Biochemist: What catches my eye on this target is an arginine, long and positively charged, beside a largely greasy patch. The target is the MPN domain of UPF0758 protein HEAR2468 from *Herminiimonas arsenicoxydans*, and the binder is a nanobody. Both are numbered sequentially along the chain, not by an antibody scheme.

Target: ALNSPQAVKQYLQLLLSGRAYESFVILFLDVKNRLIVCDEMFRGTLTHTSVYPREIVKAALGHNAASVILAHNHPSGTPEPSAADQTLTQALKQALMLIDVRVLDHFVVAGKQVYSFAEQGQL

Starting nanobody: QVQLQESGGGLVQAGGSLRLSCAASGTILSDNLNGWYRQAPGKERELVASILDPRNIKYADSVKGRFTISRDNAKNTVYLQMNSLKPEDTAVYYCAVYPFRPPPGSPRYLYWGQGTQVTVSS

Co-folded model of the target and the binder:
Amino acid sequence: ALNSPQAVKQYLQLLLSGRAYESFVILFLDVKNRLIVCDEMFRGTLTHTSVYPREIVKAALGHNAASVILAHNHPSGTPEPSAADQTLTQALKQALMLIDVRVLDHFVVAGKQVYSFAEQGQL
Amino acid sequence: QVQLQESGGGLVQAGGSLRLSCAASGTILSDNLNGWYRQAPGKERELVASILDPRNIKYADSVKGRFTISRDNAKNTVYLQMNSLKPEDTAVYYCAVYPFRPPPGSPRYLYWGQGTQVTVSS
């Protein structure tokens, strides 16, 4: 169960740590914050033009999600988000607002480190 | 460059109907995510309805069965048909669009109209 930020970080570390490429995943959650599904939405260098907000909106509607957690990894081992990561996060928040789906956090996995946008006041 | 113009608001008695329109320029509504929001005095702005395409529409629970969102692609206009109106529906109604391909050089991904007042008297 993903009932705490630490449980989520551990799950994402297991899922994303050690990958040689960047992957962008979304945890779709129901109204009780239970995991509906974890979908890998993109592989490769993240930009606002390489992640498809239309498909994310469709997926959120299709799963009847109430909220999402965003996550990706940095194979470089640097946990801090790039400017592109920050831009993408804002773009997705705005798209999902129009369907009343809350972005709860965005995590960046870099080796054994996990960065949280929410904990750093960047969400 | 993206402009959204709402119309169709006004004063109506409880149980009545209104149809709101939002005409867009500078973007094509059918290619993008569209929504209607409302804000009553002293309350936060809330989603009323959104449309991605005819198979992907979302309504707030408070309006389901009474309101219908639709889009006329030829007129580049999104509508909100509001039936069985209640005093609780009184608010300024805002049209919104999220362009999946934002205009070059734009600092914004979400655009809003100026709003149109709906007042439902008891």

Structural biologist: That arginine is R54. Around it on the target lie P53, V57, L61, A91, A95, L98 and I99, so a binder has to satisfy one charge and cover a lot of hydrophobic surface. Bear in mind that the structures are predicted and the rankings are inferred from them; nothing has been measured.

Biochemist: Start with K58W, in CDR2. Lysine becomes a large aromatic.

Structural biologist: This mutant ranks far worse. K58's side chain hydrogen-bonds to the backbone of target I99 and lies against L61 and I99. With W58 the prediction finds no dependable placement. Losing lysine's flexible, charged end is a likely reason. The parent remains the starting design.

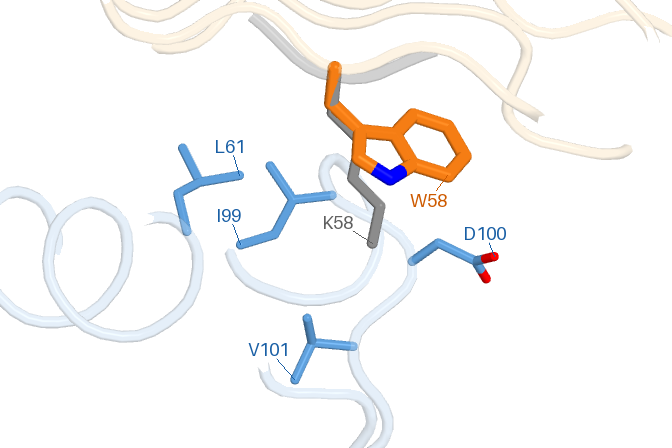
K58W laid onto the parent's pose, old side chain gray, new one orange, target L61, I99, D100 and V101 blue. These views use one predicted model apiece and draw its polar contacts as dashes; only those that persist from model to model count as bonds in the text.

Biochemist: Next, D31E/R108Y, one change in CDR1 and one in CDR3.

Structural biologist: It ranks better and becomes the parent. E31 keeps the hydrogen bond D31 made to target R54, which comes from the binder's backbone. R108 had no lasting contact, and Y108 only grazes Q94. Y37 even loses its packing on M97. The contacts don't explain the gain, and the two changes can't be separated.

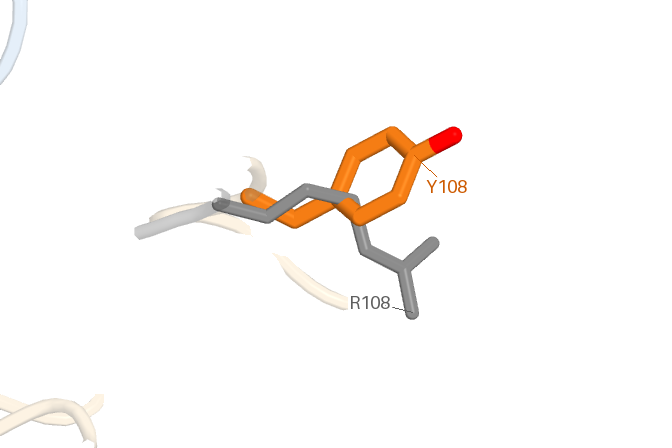
Close-up of R108Y, with no target residue near enough to be drawn.

Biochemist: And F100W in CDR3, one aromatic for a larger one?

Structural biologist: Worse, so the parent stays. F100 packs against target P53 and R54; W100 covers both and reaches V57. Y98 also gains P53, while L52 loses R54. More contact, then, but a lower rank. The larger ring may fit less comfortably, though the contacts don't show it.

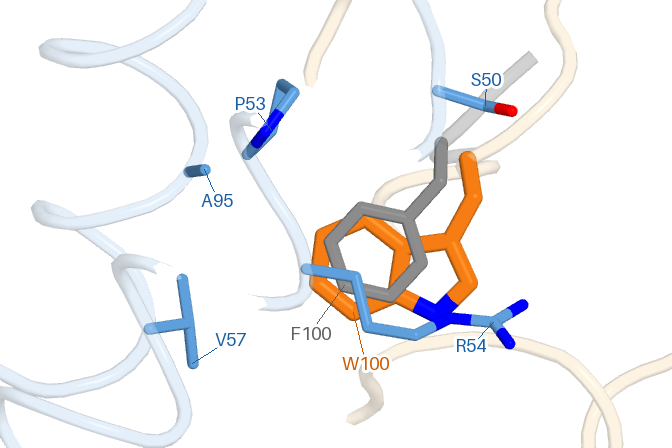
Close-up of F100W with target S50, P53, R54, V57 and A95.

Biochemist: N34W/F100E puts a bulky aromatic in CDR1 and a negative charge in CDR3, not far from R54.

Structural biologist: That mutant ranks far worse and is dropped. E100 holds no stable contact with the target, not even with R54. Instead, E31 and D53 form salt bridges to R54, and Y98 gains P53. W34 merely brushes L98, as N34 did. Losing the aromatic packing at 100 probably costs more than the new salt bridges return, but N34W may share the blame.

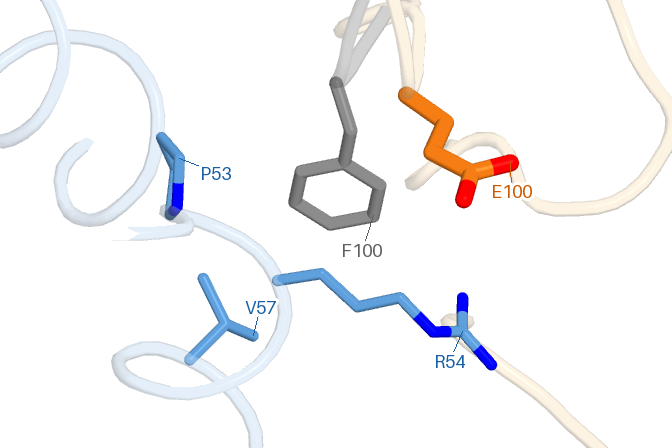
Close-up of F100E with target P53, R54 and V57.

Biochemist: Back to CDR2 with K58I, joined by Y109F in CDR3.

Structural biologist: A large predicted loss; the parent is unchanged. I58 still covers target L61 and I99, but the side-chain hydrogen bond to I99's backbone is gone. F109 packs on Q94 just as Y109 did. Y98 gains P53 and L52 loses R54. The missing hydrogen bond is the likeliest culprit, though the pairing leaves some doubt.

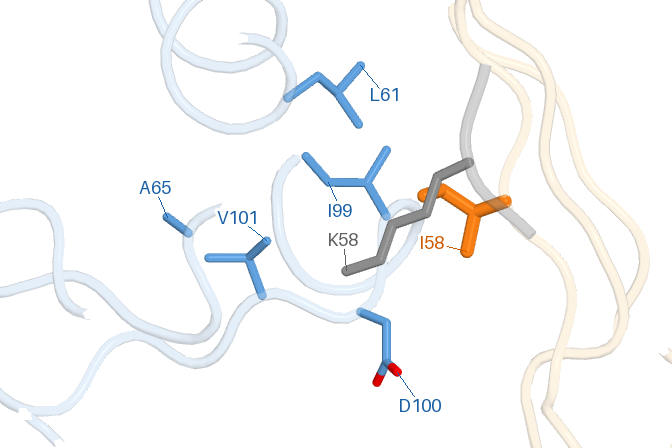
Close-up of K58I with target L61, A65, I99, D100 and V101.

Biochemist: Y98S/L110M changes two CDR3 residues, one to a small polar side chain, the other to a flexible greasy one.

Structural biologist: Far worse, and not kept. In the parent, Y98 packs on target A91, Q94 and A95, and its side chain hydrogen-bonds to A91's backbone. L110 packs on Q94, M97 and L98 and makes a backbone hydrogen bond to Q94. The mutant yields no trustworthy pose. Serine can't replace a ring's surface, which may matter, but L110M is untested alone.

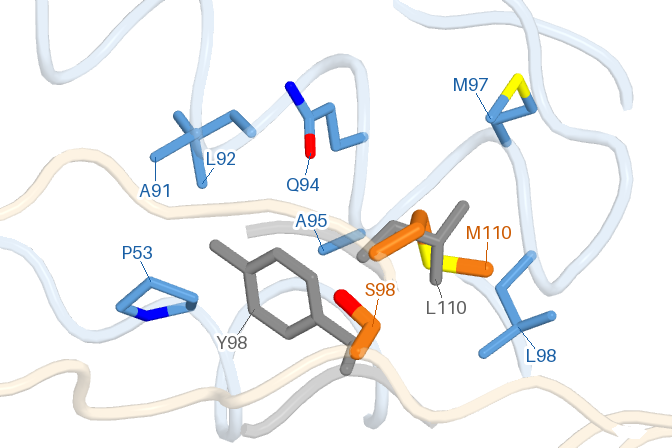
Y98S and L110M laid onto the parent's pose, with target P53, A91, L92, Q94, A95, M97 and L98.

Biochemist: What about G35D/A96Y? Two small residues, in CDR1 and CDR3, both grow.

Structural biologist: It ranks far worse, leaving the parent in place. G35 and A96 each just touch target L98, and with D35 and Y96 the predicted placement becomes unreliable. Added bulk, plus a charge beside a leucine, may be poorly tolerated here. Which change does the harm is unknown.

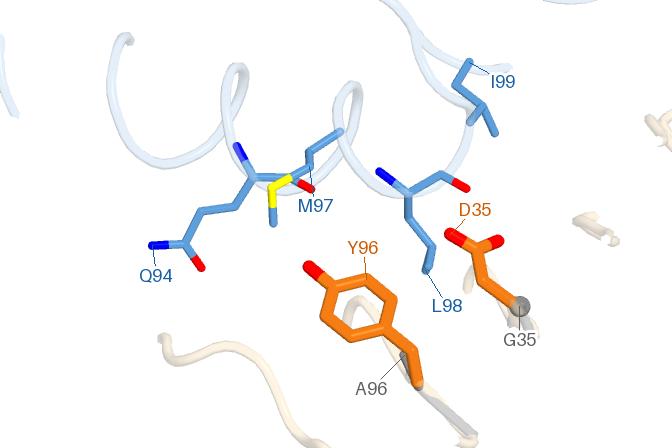
G35D and A96Y laid onto the parent's pose, with target Q94, M97, L98 and I99.

Biochemist: F100L stays greasy but gives up the ring.

Structural biologist: Far worse again; F100 stays. The phenylalanine's packing on target P53 and R54 isn't replaced by any pose the prediction trusts. Hydrophobicity alone seems insufficient, which suggests the flat aromatic surface matters.

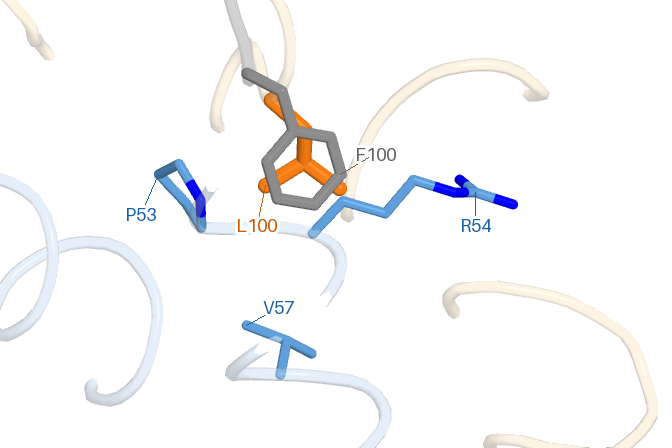
Close-up of F100L with target P53, R54 and V57.

Biochemist: V97S/Y98F, then. These CDR3 neighbors gain one hydroxyl and lose another.

Structural biologist: This pair ranks better, and both changes pass into the parent. F98 gives up the hydrogen bond to A91's backbone but still packs on target A91, Q94 and A95. S97 skims L98 much as V97 did. L52 and F100 both gain V57, and Y37's side chain now hydrogen-bonds to L98's backbone. Against that, E31's bond to R54 and S50's to L98 disappear. The ring at 98 appears to matter more than its hydroxyl, though the credit is shared.

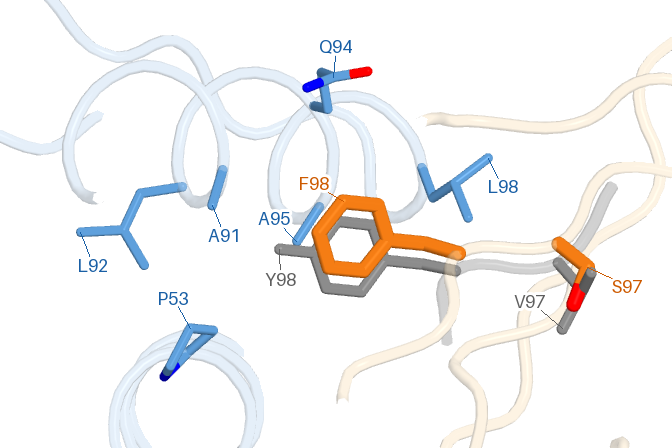
Close-up of V97S and Y98F with target P53, A91, L92, Q94, A95 and L98.

Biochemist: L52E swaps a greasy CDR2 side chain for a negative one.

Structural biologist: A large predicted loss, so L52 is retained. It packs on target R54, V57, K58 and L61, and with E52 the pose falls apart. Two of those neighbors are positive, yet glutamate isn't rescued; burying a charge near V57 and L61 is probably unfavorable.

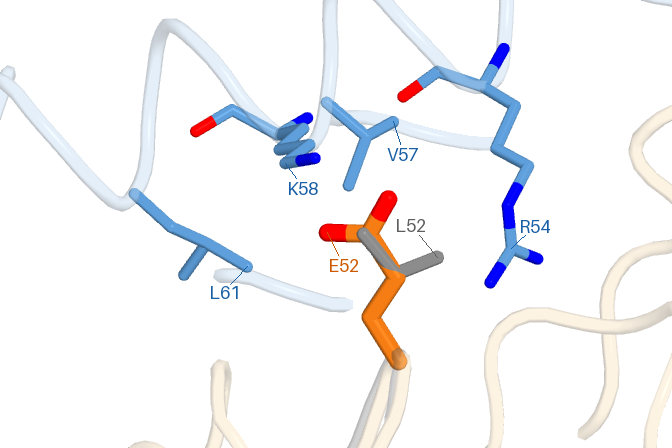
L52E laid onto the parent's pose, with target R54, V57, K58 and L61.

Biochemist: F100H keeps a ring but makes it polar.

Structural biologist: Far worse, with no change of parent. F100 now packs on target P53, R54 and V57, and H100 gives no credible pose there. Since leucine also fails, the position seems to need a side chain both aromatic and greasy.

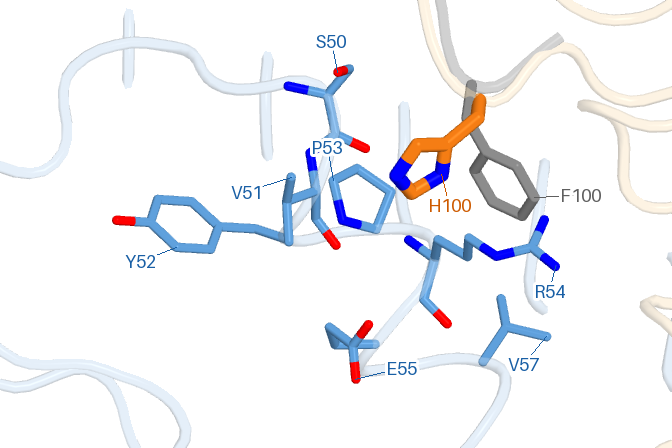
F100H laid onto the parent's pose, with target S50, V51, Y52, P53, R54, E55 and V57.

Biochemist: Tryptophan returns at 100 in S97N/F100W.

Structural biologist: It ranks worse, and neither change is kept. W100 touches the same target residues as F100, N97 grazes L98 as S97 did, and Y108 gains P53. Nothing in the contacts accounts for the loss, but F100W alone also ranked worse, in an earlier parent.

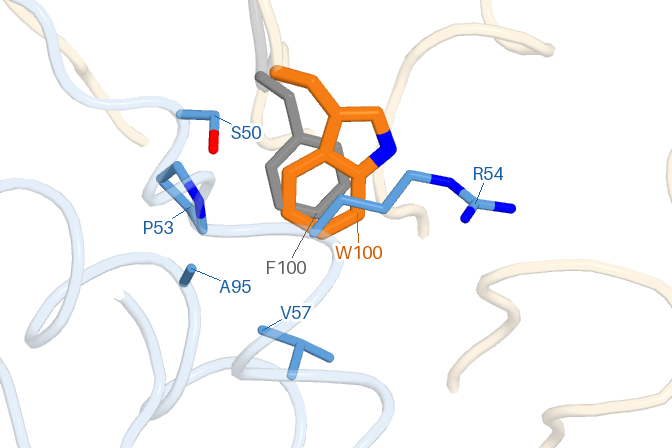
Close-up of F100W with target S50, P53, R54, V57 and A95.

Biochemist: L110S, alone this time, in CDR3?

Structural biologist: Far worse; L110 stays. Its backbone hydrogen-bonds to target Q94 and its side chain packs on L98. S110 leaves no pose to rely on, perhaps because so little greasy surface remains to cover L98.

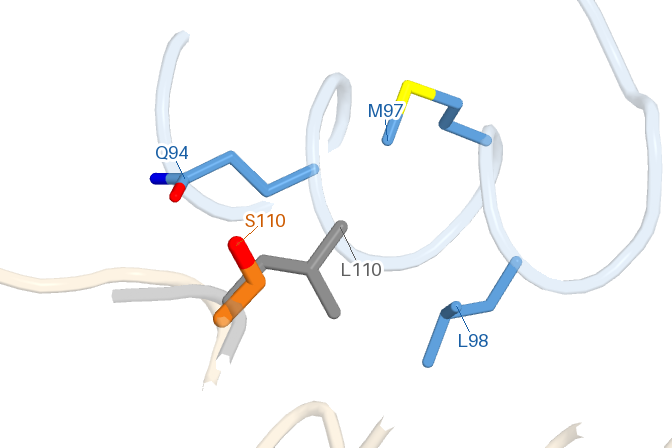
L110S laid onto the parent's pose, with target Q94, M97 and L98.

Biochemist: K58W/F98I combines the earlier tryptophan with loss of the ring at 98.

Structural biologist: This one also ranks far worse and is set aside. K58's bond to target I99's backbone and F98's packing on A91, Q94 and A95 both lack a dependable replacement. K58W did as badly alone, so F98I can't be judged from this mutant.

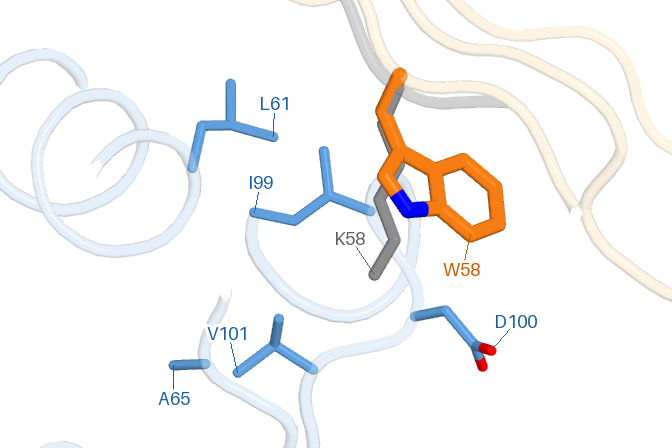
K58W laid onto the parent's pose, with target L61, A65, I99, D100 and V101.

Biochemist: D53Q/F100D removes a negative charge in CDR2 and adds one in CDR3.

Structural biologist: Far worse, and the parent holds. D53 makes a salt bridge with target R54, which neutral Q53 cannot, while F100 packs on P53, R54 and V57. The mutant has no convincing pose. Moving the charge to 100 evidently doesn't substitute, but the two effects remain tangled.

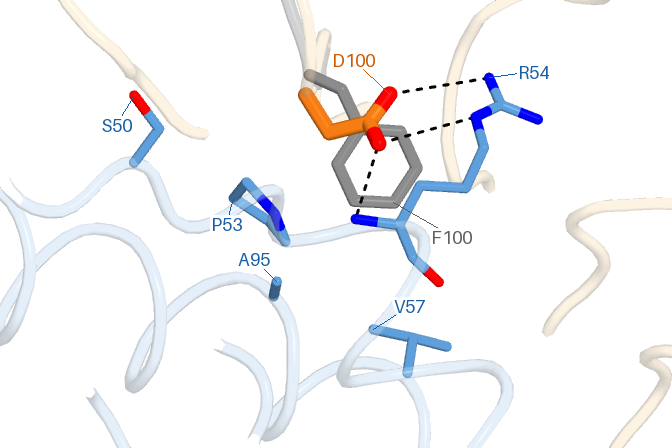
Close-up of F100D with target S50, P53, R54, V57 and A95.

Biochemist: L110T brings a hydroxyl to that position, along with a methyl group.

Structural biologist: It ranks better and becomes the parent. T110 keeps the backbone hydrogen bond to target Q94 and the packing on L98, and adds another hydrogen bond to Q94. L52's backbone now bonds to R54, and W112 packs on L98. Threonine probably works by pairing polarity with some greasy surface; serine has the hydroxyl but not the methyl.

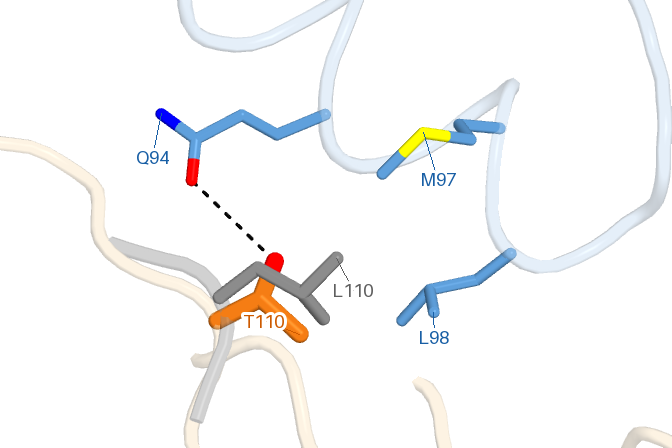
Close-up of L110T with target Q94, M97 and L98.

Biochemist: F100Q offers a polar side chain of fair length.

Structural biologist: Far worse, so F100 remains. Q100 hydrogen-bonds to the backbone of target R54 and packs on R54, but P53 and V57 are lost. F98 shifts onto P53 and L98, and R101 onto Y52. L52 loses its R54 bond and L61, and Y108 loses T87. One hydrogen bond seems poor payment for the aromatic packing.

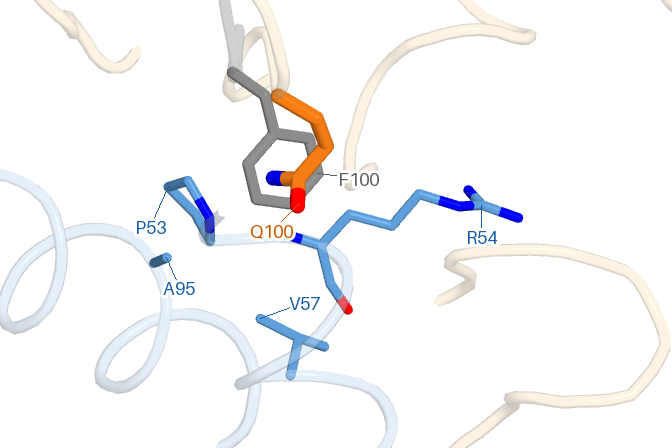
Close-up of F100Q with target P53, R54, V57 and A95.

Biochemist: And F100S, smaller still?

Structural biologist: Worse, though by less than F100Q, and it isn't adopted. S100 packs only on target R54 and bonds to it backbone to backbone. The shifts elsewhere match those of F100Q, so the contacts don't say why serine is milder. Lost aromatic packing again fits the direction.

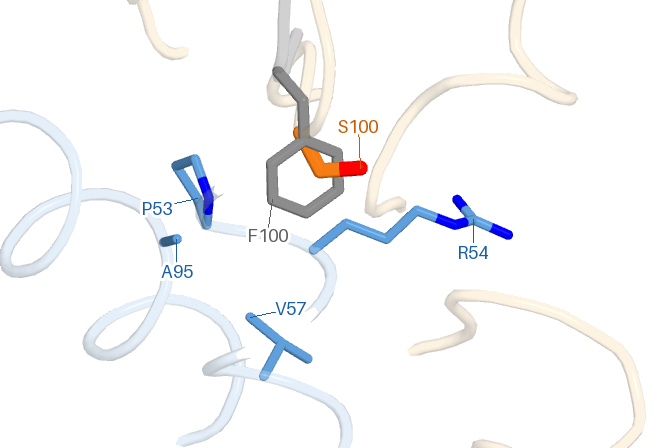
Close-up of F100S with target P53, R54, V57 and A95.

Biochemist: So where does that leave the best design?

Structural biologist: With the L110T parent, carrying D31E, R108Y, V97S, Y98F and L110T. It ranks far better than the start, and its predicted interface is confident.

Final nanobody: QVQLQESGGGLVQAGGSLRLSCAASGTILSENLNGWYRQAPGKERELVASILDPRNIKYADSVKGRFTISRDNAKNTVYLQMNSLKPEDTAVYYCASFPFRPPPGSPYYTYWGQGTQVTVSS

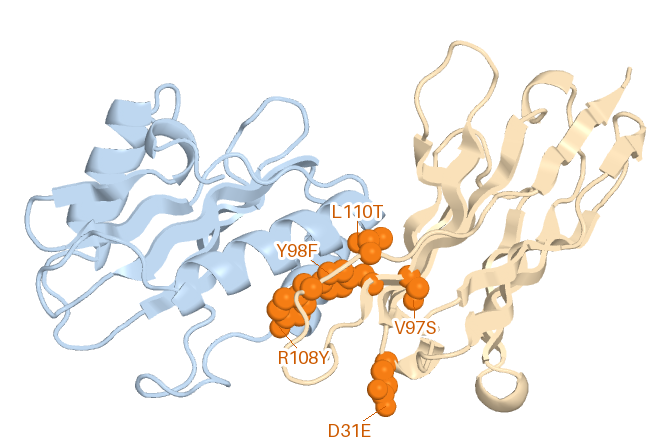
The whole final complex, target pale blue and binder pale orange, with side chains that differ from the start as orange spheres.

Biochemist: What, then, does this target want from a binder?

Structural biologist: The predictions favor phenylalanine at 100, against target P53, R54 and V57. All seven replacements rank lower, whether larger, smaller, polar or charged, although some came with partners. Position 52 favors a greasy side chain over V57 and L61; glutamate fails there. At 58, lysine does two jobs, covering L61 and I99 and bonding to I99's backbone, and neither tryptophan nor isoleucine stands in.

Biochemist: And the rest of CDR3?

Structural biologist: At 98, an aromatic ring suits A91, Q94 and A95, and its hydroxyl looks dispensable. The serine and isoleucine mutants failed, but only in company. At 110, threonine serves both Q94 and L98, where serine falls short. For R54, D53's salt bridge looks worth keeping, though its loss was never tested alone. Avoid putting charge in place of the greasy contacts at 52 and 100, and be wary of adding bulk at 35 and 96, beside L98. D31E/R108Y is the open question: it helps in the predictions, but the contacts don't tell us why.